The target is a porin from a Cyclobacteriaceae bacterium.

Target sequence: MKKQFLRFIVVGVFLLNTYNLFGQGTIGTERPTVSTSSHTIAKNAFQFEQGFTYMNNDLLYDGLFRLAVSERGEIRLLTNYVDNSTYWGAKVNFLKQNDYDPGISMQATFGGFSNLVDFRVSWAQKINEKVNSTLNIGKGLNYYVVLAVGYGFNEKTGVFVEGYYDDDLQQFDAGATYLINSETQVDISGGIQTGGRAYISVGVSRRLLFKDSVE

Starting binder sequence: DSEDELEEAVVDEFEAFATVSNYRRYKAYRKAYRRLKKGGSAEDAAIVEEMRQTKSYRKVLRKVEEALQ

This is the structural model for those sequences.
């Protein structure tokens, strides 16, 4: 079983990195992983990532909205449409991933006006031409680590496996991403958690580029 | 009941802290809690008891109690 999962390792982040080596190309998403990439969205871009998750006879519906504020910075809005809850955040890229040089970013998320609810550092490392890994170390209620390893089948399709750990929760998940075009991606994933709970999630993500660059 | 009000505040605060890290699990706790208050099932009760045993629950409980002083 583990060897078969390794054959289906996916790099949503890796596919993004592969296509975006020169600062343009395809959409890069954070869906469907728990981990976040080392990248911010493209300059002059707005991006949304929407998802449905079925777990324990409950349907969850959430959205992530990302707005570029520079080449290395983005503002984020996370919402859960079922509960009408909203969080805002910021992500900053400190080191752009380039070939076998790692990428590093930091991200903070706030509830309400200034209540910090999550902070993390993302580290991305290319393993070989088809395999990329992403490690997040962070703190929400507990310190946590999450590791994703991905594999690019081709220019449009990637798969991944991912493990998450904190003192209260362990989770393993896997999934696939597909680029409909350079600005639109769909995804499917599933996972299992401590306590025996499982989920399936599907999502769609789209990048919108603004025409009025002052470059 | 004051104990019910305290626990409801803890459950709501859970969502504020937990959602971004891995919100799917913490959403399961909140949803099970609300179903249990409306009668619920044995499964809902088991999920809520699992919640009460977490380190995260104790951290949030402490924060809510301090805020009420």

Every structure and outcome here is a computer prediction, unchecked by experiment.

We begin with Ser56→Pro in the binder, which greatly weakens the predicted association relative to the starting design, our first incumbent. This serine, in helix 4, rests against the target's Leu141 and hydrogen-bonds to its Asn142 and Asp168. Proline has neither a hydroxyl nor a backbone NH to donate, which may be why no reliable pose emerges. Serine stays.

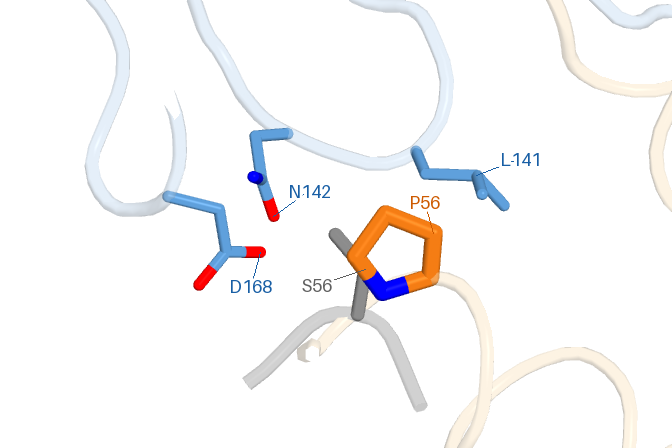
Ser56→Pro beside the target's Leu141, Asn142 and Asp168, with the old side chain gray, the new one orange and target residues blue. Throughout, dashed lines are the polar contacts of just the one model drawn; the description keeps to bonds found in a majority of the models.

Next is Glu15→Lys, and the modelled variant binds more favorably than the incumbent. This loop glutamate sits close to the target's Asp83, acid against acid. Lysine instead packs against Asp83 and Ser85, so relief of repulsion is a likely explanation. We carry Lys15 forward.

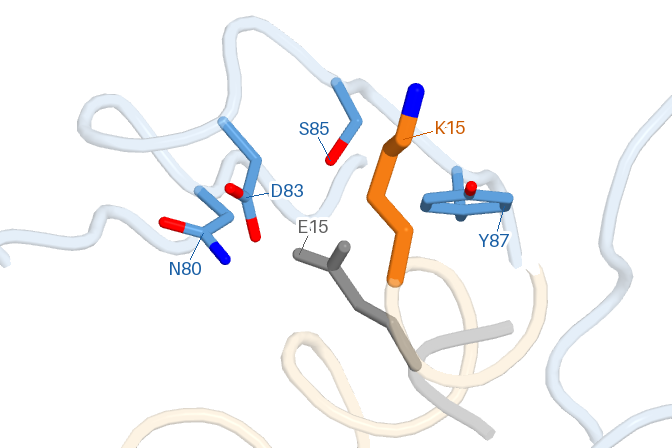
Glu15→Lys with the target's Asn80, Asp83, Ser85 and Tyr87.

Now Ala18→Gln with Asn22→Tyr, which together reduce predicted binding. The loop glutamine gains a hydrogen bond to the target's Asp83. In helix 2, where asparagine touched only Tyr164, tyrosine also reaches the target's Val34, Asp118, Arg120 and Tyr144. But the binder's Lys15, Tyr23 and Arg24 each lose a contact, so local gains may come at the neighbors' expense. Neither mutation is kept.

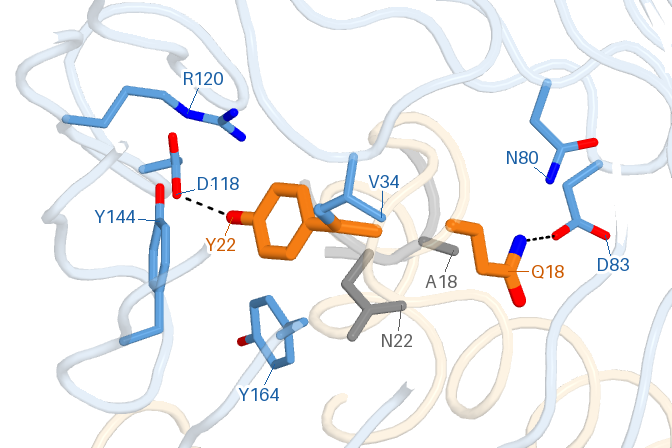
Ala18→Gln and Asn22→Tyr with target residues including Asp83, Asp118, Tyr144 and Tyr164.

With Phe14→His, the modelled association seems to deteriorate. Phenylalanine lies against the target's Leu141, while the more polar histidine finds no lasting partner. The same binder loop also loses contacts with the target's Asp83, Ser85 and Tyr87, suggesting that the ring helped hold it in place. The incumbent stands.

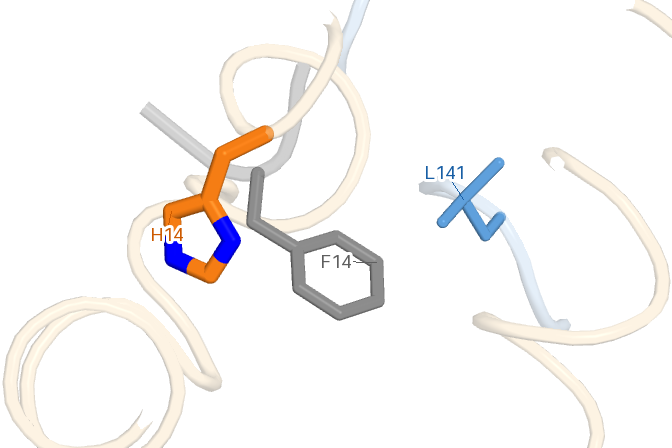
Phe14→His beside the target's Leu141.

The candidate combining Phe14→His and Lys27→Arg is a keeper, predicted to bind far better. In helix 2, lysine formed a salt bridge with the target's Asp62. Arginine, with its broad charged tip, bridges Asp58 and Asp83 instead and still packs on Leu60. The pose shifts, and His14, away from Leu141, settles against the target's Asp83 and Ser85, its backbone bonding to Tyr87.

Since histidine alone did worse, adding arginine makes the difference, though we have not seen arginine without histidine. Both go forward.

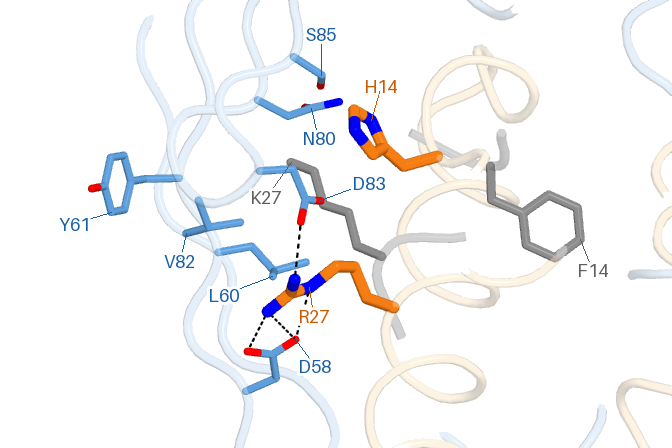
Phe14→His and Lys27→Arg with target residues including Asp58, Leu60, Asp83 and Ser85.

So here's the deal with Lys59→Ile: it is predicted to bind much worse. This helix 4 lysine hydrogen-bonds to the target's Asn142 and the backbone of Leu141. Isoleucine can only pack against Leu141. Those bonds apparently matter more than escaping the like charge of the target's nearby Lys139, so we keep lysine.

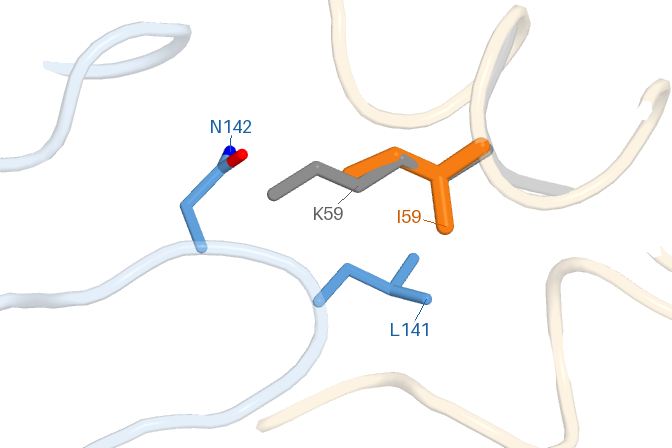
Lys59→Ile with the target's Leu141 and Asn142.

Relative to the incumbent, Tyr29→Arg with Lys63→Arg sharply weakens the predicted association, leaving no dependable pose. Tyr29, in helix 2, only grazes the target's Arg197, and Lys63, in helix 4, has no consistent partner. A new positive charge near Arg197 could be unwelcome, but the contacts do not settle the cause. We discard both.

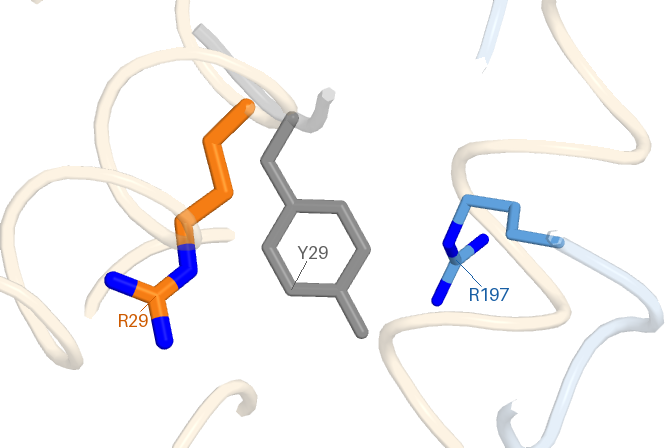
Tyr29→Arg near the target's Arg197, with the variant laid onto the incumbent's pose.

In models of the complex, the candidate with Arg25→His and Arg27→Gln, both in helix 2, binds far less favorably. Histidine preserves packing on the target's Leu169 and adds a hydrogen bond to Arg197. Glutamine retains the target's Leu60 and bonds to Asn80, but being neutral, it forfeits both salt bridges, and the pose shifts. That loss is a plausible cause, although the mutations cannot be separated. Both arginines remain.

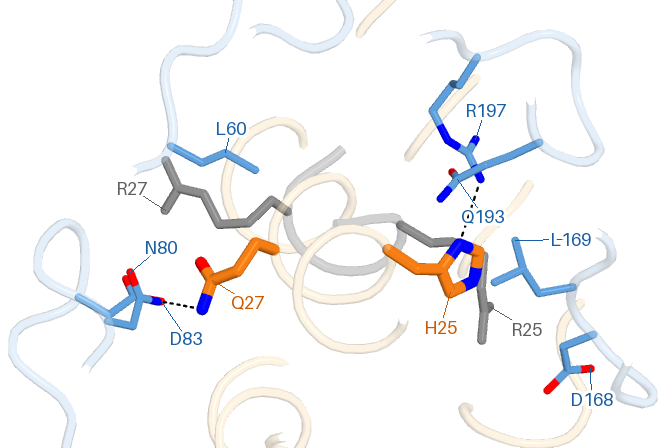
Arg25→His and Arg27→Gln with target residues including Leu60, Asn80, Asp83, Leu169 and Arg197.

In this binder, Ala16→Pro with Ser21→Gln greatly reduces predicted binding. The loop alanine packs on the target's Leu141, whereas proline merely brushes Tyr87 and Val117. Early in helix 2, serine hydrogen-bonds to the target's Gln171 and, through its backbone, to Gln193. Glutamine trades those bonds for packing on Val34, Tyr164 and Leu169. Either mutation could be responsible, and neither is kept.

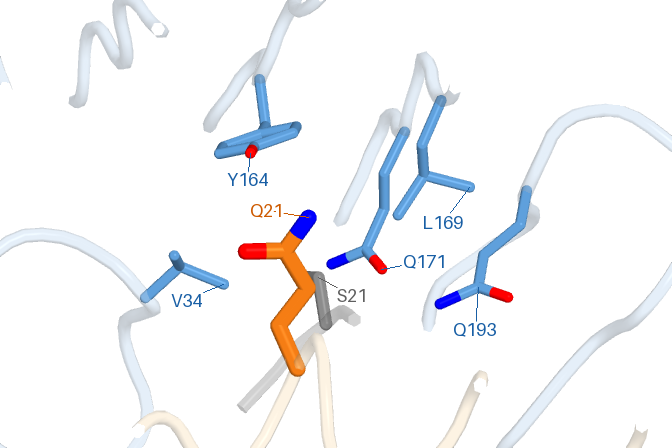
Ser21→Gln with the target's Val34, Tyr164, Leu169, Gln171 and Gln193.

With Glu50→Val and Lys55→Arg, the modelled association seems to deteriorate badly, and no trustworthy pose is found. Glu50, in helix 3, forms a salt bridge with the target's Arg197, and Lys55, in helix 4, forms one with its Asp167. Arginine preserves a charge while valine removes one, making valine the more natural suspect, though that is untested. The incumbent stays.

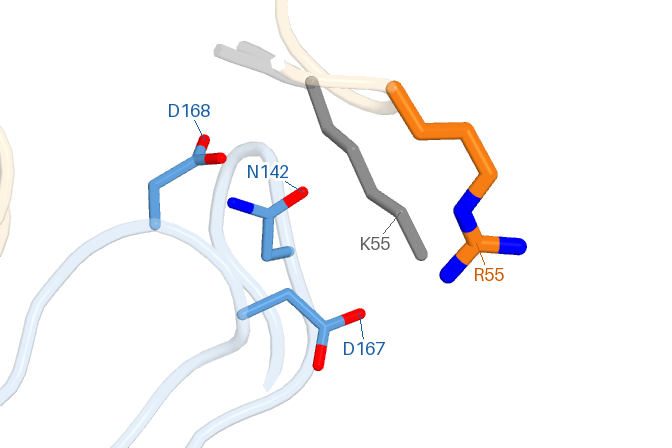
Lys55→Arg near the target's Asn142, Asp167 and Asp168, with the variant laid onto the incumbent's pose.

The candidate with Ala16→Glu and Ser21→Pro is one to keep, as it is expected to bind better. Glutamate exchanges alanine's contact with the target's Leu141 for a hydrogen bond to Asn115. Proline loses serine's bond to Gln171 but nestles against the target's Val34, Tyr164, Leu169 and Gln171, retaining the backbone bond to Gln193. Its rigid ring is often well tolerated at the start of a helix. The pair shares the credit and enters the incumbent.

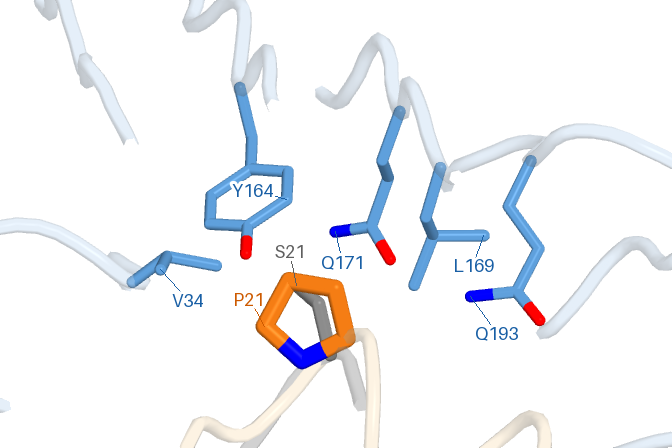
Ser21→Pro with the target's Val34, Tyr164, Leu169, Gln171 and Gln193.

Here's the story with Phe17→Leu: predicted binding is much worse. Both side chains pack on the target's Leu141, so that contact alone does not explain it. However, the binder's His14 loses its hold on the target's Asp83, Ser85 and Tyr87. Perhaps the larger, flat ring positions the whole loop. Phenylalanine stays.

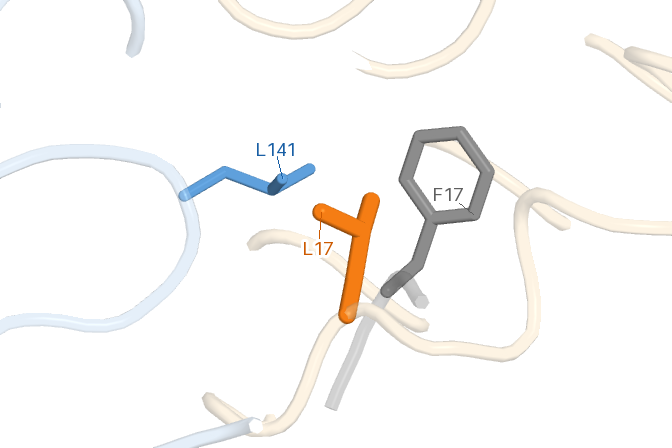
Phe17→Leu beside the target's Leu141.

Relative to the incumbent, Lys55→His leaves the predicted association about the same. The salt bridge to the target's Asp167 disappears, but histidine packs on Asp168 and preserves the backbone hydrogen bond to it. The bridge therefore looks dispensable, or is offset by the new packing. With nothing gained, we retain lysine.

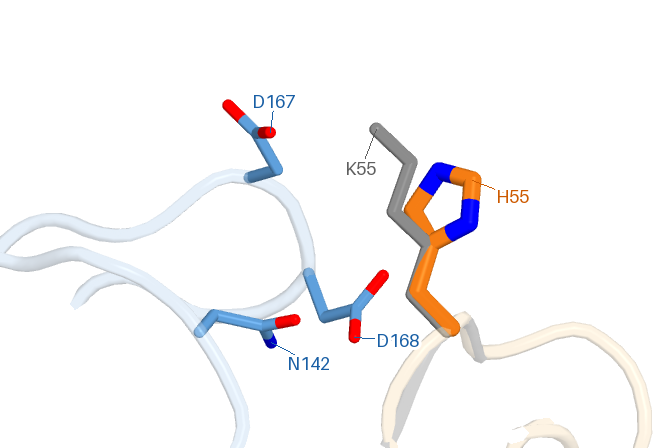
Lys55→His with the target's Asn142, Asp167 and Asp168.

In the computed complex, the Pro21→Ile variant binds less favorably. Isoleucine covers the same target residues as proline but lacks the backbone bond to Gln193, as glutamine did earlier. The binder's Lys15 also loses its bonds to the target's Thr86 and Gly111. Backbone placement seems to matter here beyond hydrophobic packing, and proline stays.

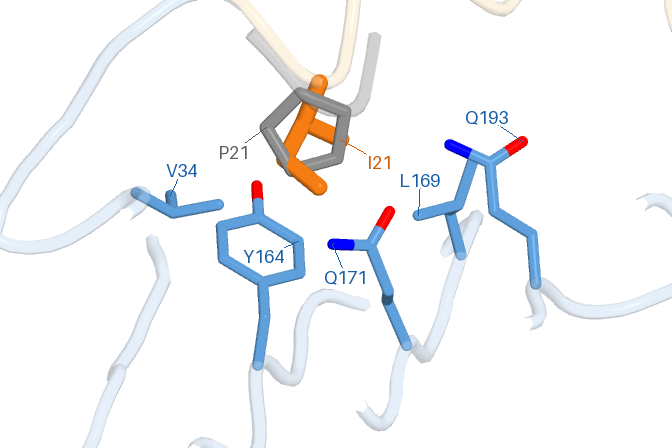
Pro21→Ile with the target's Val34, Tyr164, Leu169, Gln171 and Gln193.

In this binder, Lys15→Leu with Ala28→Pro strongly reduces predicted binding. Lysine packs on the target's Ser85, Tyr87 and Gly111 and bonds to the backbones of Thr86 and Gly111. Leucine keeps only the backbone bond to Tyr87, and the binder's His14 comes loose too. Position 28 hardly touches the target either way, but proline within helix 2 could distort it. Either mutation might contribute, and we drop both.

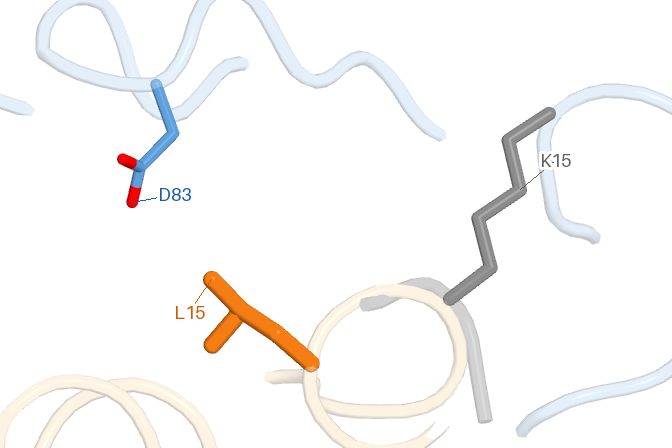
Lys15→Leu near the target's Asp83, with the old binder laid onto the new pose.

The best design overall thus carries Phe14→His, Glu15→Lys, Ala16→Glu, Ser21→Pro and Lys27→Arg. It is predicted to bind far better than the starting design, with a confidently modelled interface.

Final binder sequence: DSEDELEEAVVDEHKEFATVPNYRRYRAYRKAYRRLKKGGSAEDAAIVEEMRQTKSYRKVLRKVEEALQ

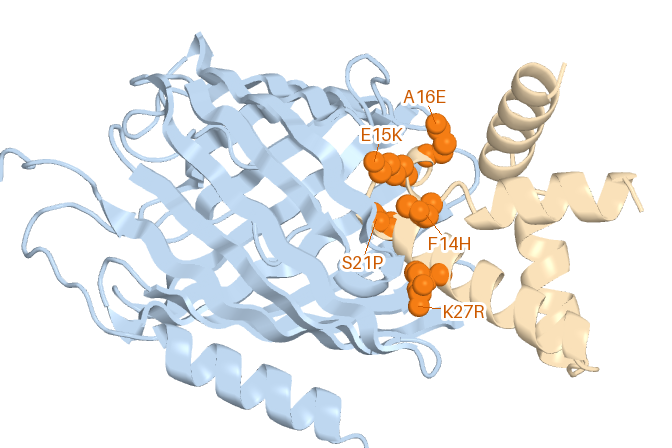
The final complex, with the target pale blue, the binder pale orange and side chains that differ from the start as orange spheres.

So what does this target want? Around its Asp58 and Asp83, the predictions favor positive charge: arginine at binder position 27, with Lys31 also pairing with Asp58. In the binder's loop, they favor lysine over glutamate at 15 and an aromatic ring at 17 against the target's Leu141. Histidine at 14 is favored only alongside Arg27. At 21, they favor a compact proline that packs while preserving the backbone bond to the target's Gln193, tested together with Glu16.

From the binder's helix 4, they favor hydrogen-bond donors, Ser56 and Lys59, facing the target's Leu141, Asn142 and Asp168, while position 55 accepts lysine or histidine. The binder's Glu50 is probably worth keeping opposite the target's Arg197.

The predictions argue against an acid at 15, proline at 56, and aliphatic replacements for Phe17 or Lys59. Paired mutations also suggest caution about neutralizing Arg27 or adding bulk at 18 and 22. Above all, they favor side chains that preserve their neighbors' contacts as well as making their own.